# Designing a nanobody against a HEPN domain-containing protein

Our target was a HEPN domain-containing protein: MRRDPKAEGLRWLEQAEADRKGGQLLLEGGSYHLACFIAQQVAEKALKAFLYAQGEEIVTGHSVEALCRWAAEYDLEFEALRPEVAPLDGHYLPARYPNSVPDSIPARIYNRAIAVEALRMADRVLELVRRKLREDI

Our starting nanobody, numbered sequentially along its chain, was: QWQLVESGGGLVQAGGSLRLSCTASGFASSNYVVGWYRQTAGNEREWVAFILSESMIFYADSVKGRFTISRDNAKNTVYLQMNSLKPEDTAVYYCAAMDVTEDDSAHWGQGTPVTVSS

Backbone model:
């Protein structure tokens, strides 16, 4: 039996909101590469929250760009958002442990400005999804 | 006001274990964004372990397999179990937390020193 789509969407959004706080804590502690990874995770989960709320039963994938294109099938505001937040895909860590940086990308390359921008992009996704889910789309 | 108090630090021989505690007061029991950081003299603070939820727990590579973070929400306490300690784990350990209800700044404890002798 499928759960209520809006309830499923709100569960995903709640997790994305909590992850956003984790991103801020990582930023404050100087873990800039992990803050960027978490920013991508926040956006991914928020977009999945929206798609589940639309009644999608299985939402897969890690690309913020692709999830925005999928969300745009339901609401064109996501198409306008897509180019502004698609760069978050560069922060996705395909390595198996999210807290690991591949040997070829040293953690010291990341800086605060990069992490702040990544979190700003995540916030834009959160703000749109928050509005759509609370407006009873 | 909100306070974080770390405890459990001390002197231990290499290979030994310590359990650090971080107790929050003034936070609601649902405050769940907490991490452990450490700082050695002359260096920037580095992240050690982080817990968002039961399914979102992260460890720095240098402590993976040796340290375990956990939380007891009823006591507003987060633990860091540190096993197989090495001299390079010597640092001041800080817990840091963010209130999920809109606090924009992290709250930091005063730190608990850990010394691992060889």
């Amino acid at each position: 039996m499928r759960r209520d789509p809006k309830a499923e969407g709100l569960r995903w959004l709640e997790q994305a909101e909590a992850d956003r706080k984790g991103g801020q804590l990582l930023l404050e502690g100087g873990s800039y590469h992990l803050a960027c990874f978490i920013a991508q995770q926040v956006a991914e989960k928020a977009l999945k929250a929206f798609l589940y709320a639309q009644g999608e039963e299985i939402v897969t994938g890690h690309s913020v760009e692709a999830l925005c294109r999928w969300a745009a099938e339901y609401d064109l505001e996501f198409e306008a958002l897509r180019p502004e937040v698609a760069p978050l895909d560069g922060h996705y860590l395909p390595a198996r442990y999210p807290n690991s940086v591949p040997d070829s990308i040293p953690a010291r390359i990341y800086n605060r400005a990069i992490a702040v921008e990544a979190l700003r992009m995540a916030d834009r996704v959160l703000e749109l999804v928050r509005r759509k889910l609370r407006e009873d789309i | 006001q909100w306070q974080l108090v770390e405890s459990g630090g001390g002197l231990v021989q290499a290979g030994g274990s310590l359990r650090l505690s971080c107790t929050a007061s003034g936070f609601a029991s649902s405050n769940y964004v907490v991490g452990w950081y450490r700082q050695t003299a002359g260096n920037e603070r580095e992240w050690v372990a982080f817990i968002l939820s039961e399914s979102m727990i992260f460890y720095a590579d240098s402590v993976k397999g040796r340290f375990t973070i956990s939380r007891d929400n009823a006591k507003n306490t987060v633990y860091l179990q540190m096993n197989s300690l090495k001299p390079e784990d010597t640092a001041v350990y800080y817990c840091a937390a963010m209130d999920v209800t809109e606090d924009d700044s992290a709250h930091w404890g005063q730190g608990t020193p850990v010394t691992v002798s060889s």

The structures and binding effects here were computed rather than measured, and may be mistaken.

## CDR2 and the neighboring loops

We began with L52→F, at a binder leucine that rested against target D19 and G22. Introducing it left the predicted affinity about unchanged, so we kept the starting design. The larger ring also reached target I38, apparently to little effect.

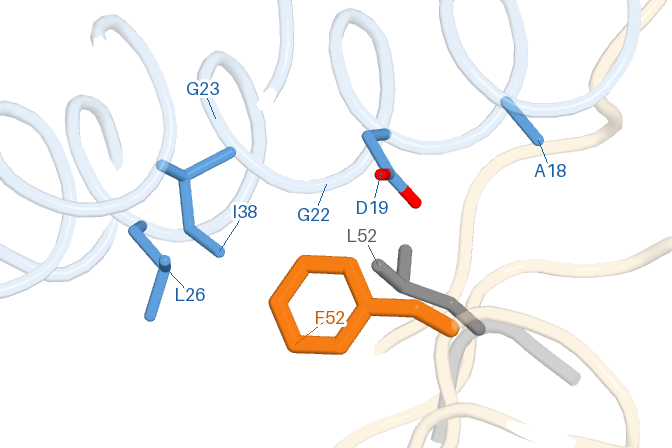
L52→F near target D19, G22 and I38, with the old side chain gray, the new one orange and target residues blue. Only one of the repeated predictions is pictured each time, with dashes for its possible hydrogen bonds; a bond that most other predictions lack is treated as absent in the text.

Trial 2 combined L52→M, M56→Q and M98→Y. Binder L52 lay on target D19 and G22, M56 grazed D19, I38 and K45, and M98 met Q24 and L25. The predicted binding outcome, compared with the starting design, was a loss. No reliable pose emerged; the tyrosine may have crowded the target's helix, but we could not separate the mutations.

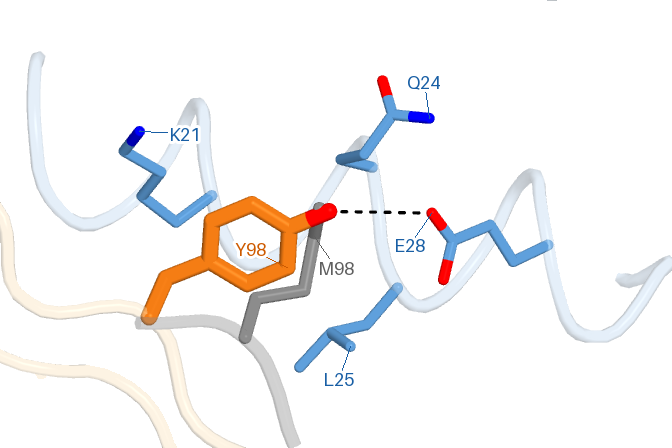
M98→Y beside target K21, Q24, L25 and E28.

Trial 3 made Y32→F in CDR1, where the tyrosine had no lasting target contact. Computed for this mutation: essentially unaltered binding. The phenylalanine made no steady contact either, suggesting that the hydroxyl mattered little.

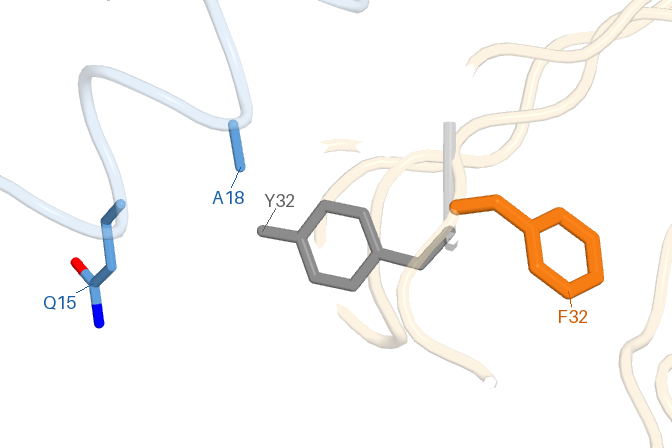
Y32→F with target Q15 and A18.

Trial 4 brought together M56→H, F58→Q and M98→T. Binder M56 skimmed target D19, I38 and K45, F58 leaned on F37 and I38, and M98 on Q24 and L25. The variant's modelled interaction lost a great deal of strength against the starting design. Its placement was uncertain. Taking an aromatic ring off a hydrophobic patch was one plausible cause among the three changes.

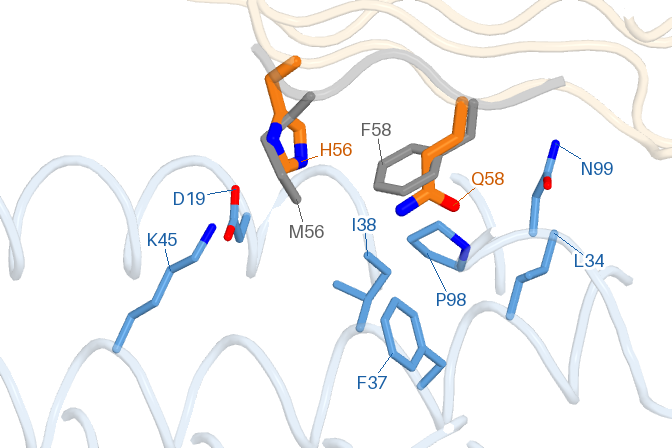
F58→Q and M56→H, laid onto the earlier design's pose, near target D19, F37, I38 and K45.

## CDR3 beside target K21 and E28

Trial 5 made D99→S, at a binder aspartate that only brushed target K21. Introducing the serine increased the predicted affinity, and this became the best design so far. S99 touched K21 just as lightly, but the backbone of binder D103 now hydrogen-bonded to that lysine, and binder L52 reached target I38. Perhaps the small, neutral residue let the loop settle differently.

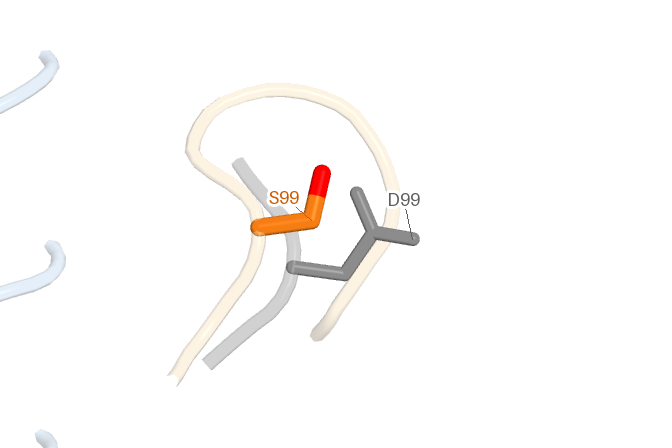
D99→S, with no target residue close enough to be drawn.

Trial 6 changed that serine, with its faint contact to target K21, by S99→E. Against the best design so far, the predicted outcome was a loss, so S99 stayed. Glutamate still grazed K21, but binder V33 left target G22, binder W108 left target G29, and binder A106 lost its backbone hydrogen bond to target E28. Both acids fared worse than serine, suggesting that their charge or size disturbed the loop.

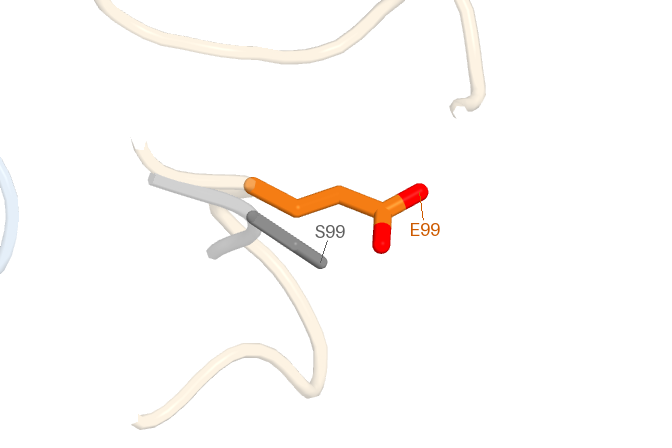
S99→E, with no target residue near enough to show.

Trial 7 tried A106→N. The binder's alanine sat against target L25 and made that backbone bond to E28. Computed for the asparagine: far weaker binding than the best design so far. No dependable pose was found, though a larger, polar group may have fitted poorly beside the leucine.

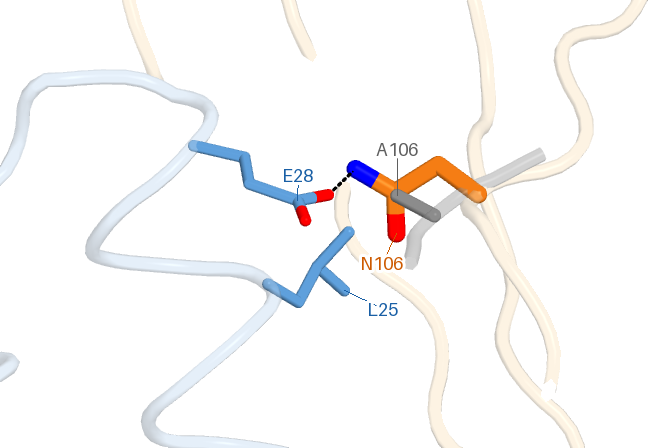
A106→N beside target L25 and E28.

Trial 8 combined V33→H, M98→V and S105→T. Binder V33 contacted target K21 and G22, M98 now lay on K21 and Q24, and S105 hardly reached E28. The modelled interaction lost much of its strength relative to the best design so far. With no trustworthy pose and three simultaneous mutations, we could not assign the cause.

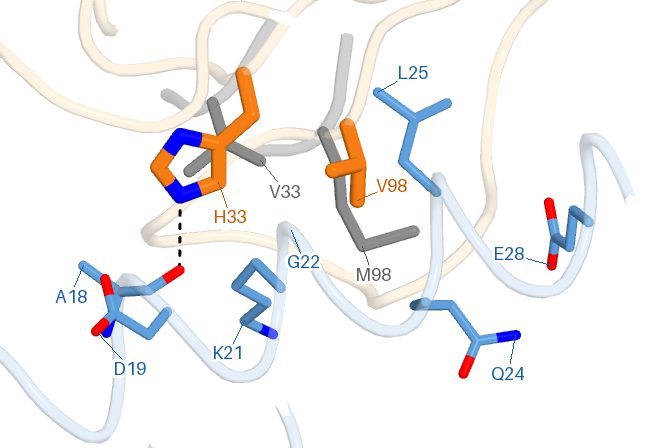
V33→H and M98→V near target K21, G22, Q24 and L25.

## Across the face from target D19 to E28

Trial 9 made L52→F, M56→R and M98→I. Binder L52 touched target G22 and I38, M56 grazed D19, I38, Q41 and K45, and M98 met K21 and Q24. Introducing the trio increased the predicted affinity, and all three joined S99 in the best design so far.

Binder R56 formed a salt bridge with target D19, although it also approached the positive K45. Binder F52 added contact with target D19, and I98 with L25, while binder V33 slipped off target K21. Since L52→F alone had been neutral earlier, the charge pair or the isoleucine's hydrophobic fit seemed likelier explanations, but neither was isolated.

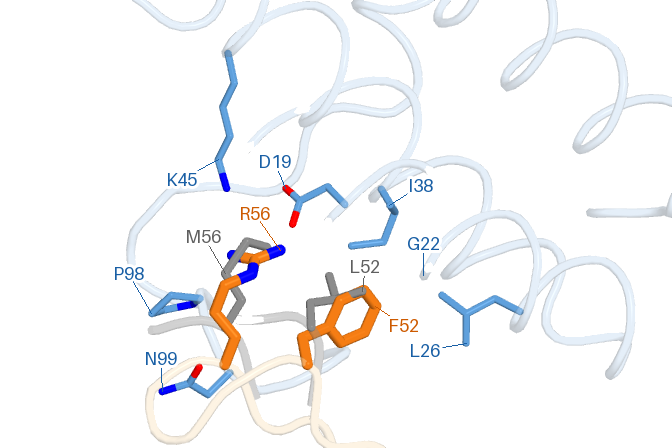
L52→F and M56→R near target D19, G22, I38 and K45.

Trial 10 tested A106→N on this new background, where alanine still met target L25 and bonded to E28 through its backbone. The predicted outcome, against the best design so far, was a loss. The asparagine touched both residues and hydrogen-bonded to E28, so the contacts did not explain the decline.

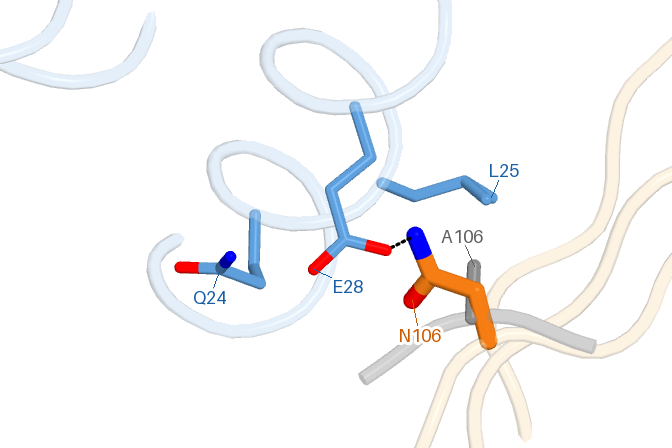
A106→N with target Q24, L25 and E28.

Trial 11 made V33→T, at the binder valine resting on target G22. Computed for threonine: much the same binding, so valine stayed. T33 only skimmed target G22 and L25, while binder D61 gained contact with target D103. The similar sizes of the two side chains may explain the tie.

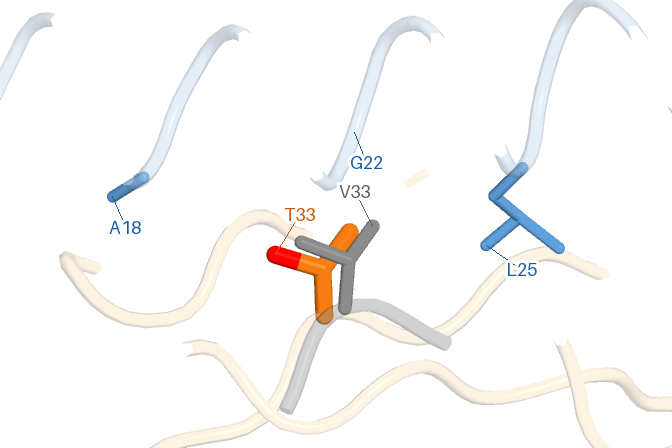
V33→T beside target A18, G22 and L25.

Trial 12 combined V33→W, I98→E and S105→E. Binder V33 lay on target G22, I98 on K21, Q24 and L25, and S105 at the edge of E28. The predicted interaction fell far below the strength of the best design so far. No clear pose emerged; tryptophan's bulk, a charge against target L25 and repulsion from E28 were all possible causes.

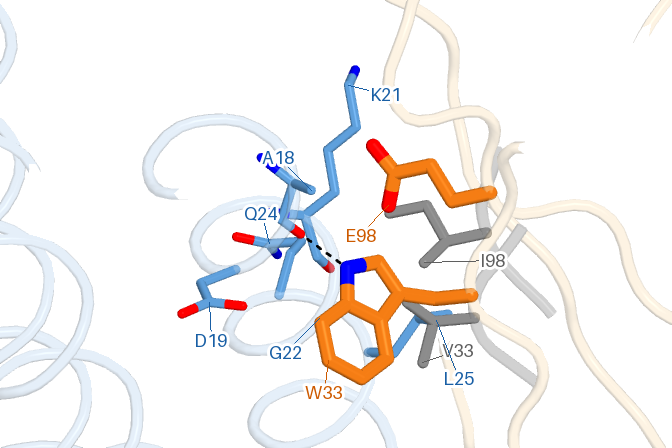
V33→W and I98→E near target K21, G22, Q24 and L25.

Trial 13 made F52→Y, V100→K and S105→A. Binder F52 covered target D19, G22 and I38, V100 touched A18, and S105 brushed E28. Introducing these mutations sharply decreased the predicted affinity. The binder could not be placed reliably. A new lysine near target K21 might have been repelled, though it was never tested alone.

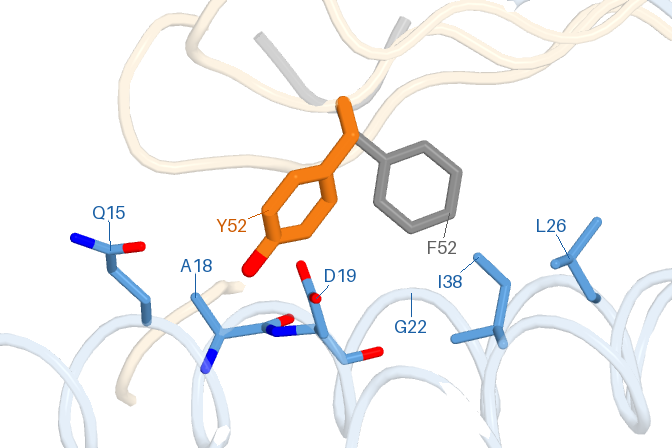
F52→Y near target D19, G22 and I38.

Trial 14 tried S105→M, at the binder serine that scarcely met target E28. Compared with the best design so far, the predicted outcome was a wash, and serine stayed. Methionine made the same slight contact, suggesting a position on the rim of the interface.

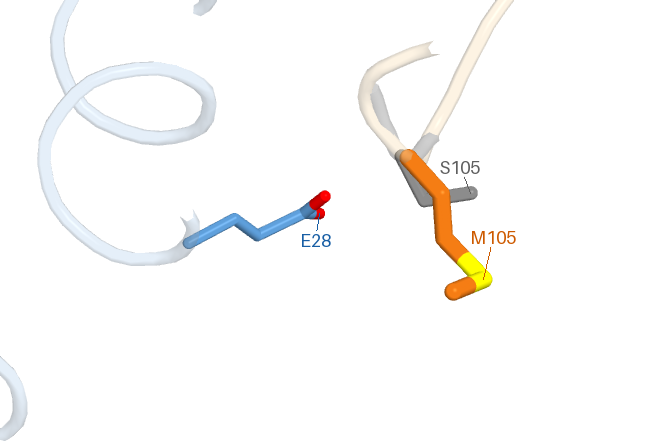
S105→M beside target E28.

## Around the target's helix and its margins

Trial 15 made G35→W, at a binder glycine without steady target contact. The variant's modelled interaction was far weaker than that of the best design so far. There was no convincing pose to inspect, but such a large ring may have disrupted the nanobody's own packing or obstructed the target's approach.

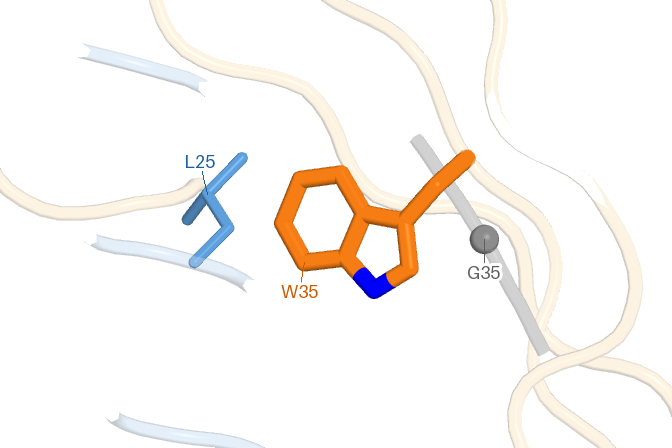
G35→W with target L25.

Trial 16 made I57→H, where the binder's isoleucine lightly touched target N99 and S100. Introducing histidine left the predicted affinity about the same, and it was not kept. H57 grazed only N99. Binder Y37 switched its hydrogen bond from target S31 to the backbone of L25, binder F50 gained target G22, and binder A106 lost L25. These shifts may have cancelled out.

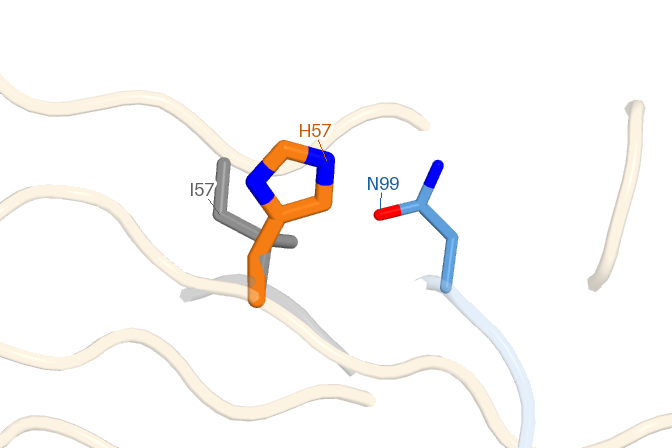
I57→H beside target N99.

Trial 17 made V33→H, replacing the binder valine that sat on target G22. The predicted outcome, against the best design so far, was a large gain, and we carried it forward. H33 hydrogen-bonded to the backbone of target A18 and lay against K21 and G22. Binder S99 gained a backbone hydrogen bond to target K21, while binder F52 and A106 lost target G22 and L25, respectively.

Glycine leaves room on a helix surface, and histidine probably filled it while offering a bond that valine cannot make and threonine may be too short to reach. The loss in trial 8, which included this mutation, therefore likely reflected its companions or the earlier background.

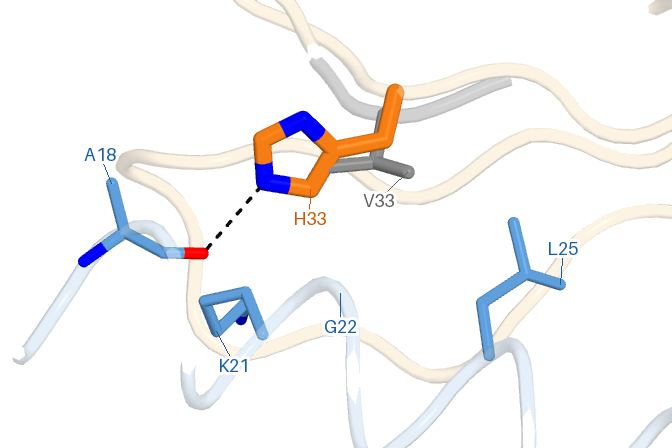
V33→H beside target A18, K21, G22 and L25.

Trial 18 made S105→T, at a binder serine that now had no persistent target contact. Computed for this mutation: about unaltered binding, so serine stayed. Threonine found no steady contact either, which probably explained the result.

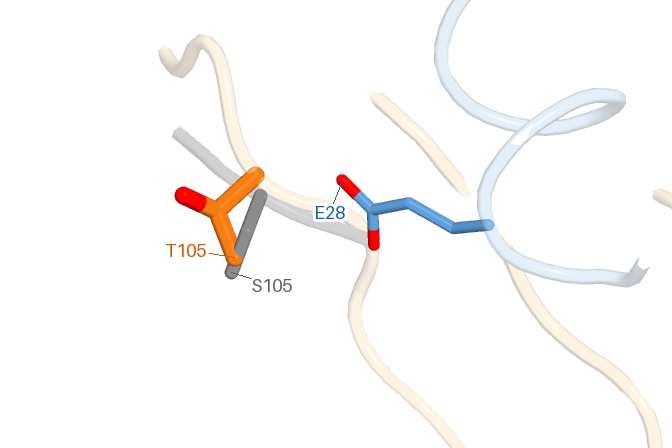
S105→T with target E28.

## The whole interface

The best design overall carried V33→H, L52→F, M56→R, M98→I and D99→S, and was predicted to bind far better than the start, with a confidently modelled interface.

Its sequence was: QWQLVESGGGLVQAGGSLRLSCTASGFASSNYHVGWYRQTAGNEREWVAFIFSESRIFYADSVKGRFTISRDNAKNTVYLQMNSLKPEDTAVYYCAAISVTEDDSAHWGQGTPVTVSS

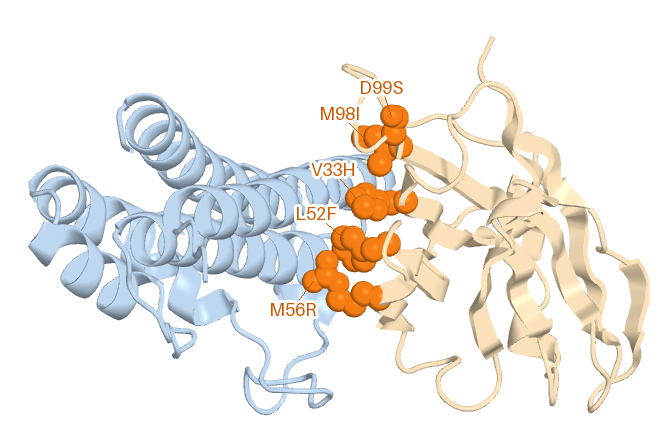
The final complex, with the target pale blue, the binder pale orange and side chains that differ from the start as orange spheres.

So what did this target want? Along its helix from A18 to G29, the predictions favored histidine at binder position 33, lying over target G22 and bonding to the backbone of A18. Around it they favored hydrophobic side chains: binder F50 on target G22, L25 and L26, I98 on K21, Q24 and L25, and V100 on A18. At binder position 99, they preferred serine to either acid.

Aromatic residues carried much of the remaining contact, although most were never varied. Binder W47, F52 and F58 covered the target's hydrophobic L34, F37 and I38, while binder Y37 and W108 met target G29, with Y37 also bonding to S31. Binder R56 supplied a positive partner for target D19, though its separate contribution was unknown, and like charges remained close between R56 and target K45, and between binder E54 and target D19.

Binder positions 32, 57 and 105 tolerated the single mutations tried. The predictions favored keeping binder G35 and A106 small and, less certainly because those mutations came in groups, avoiding polar replacements for the hydrophobic residues at 58, 98 and 100.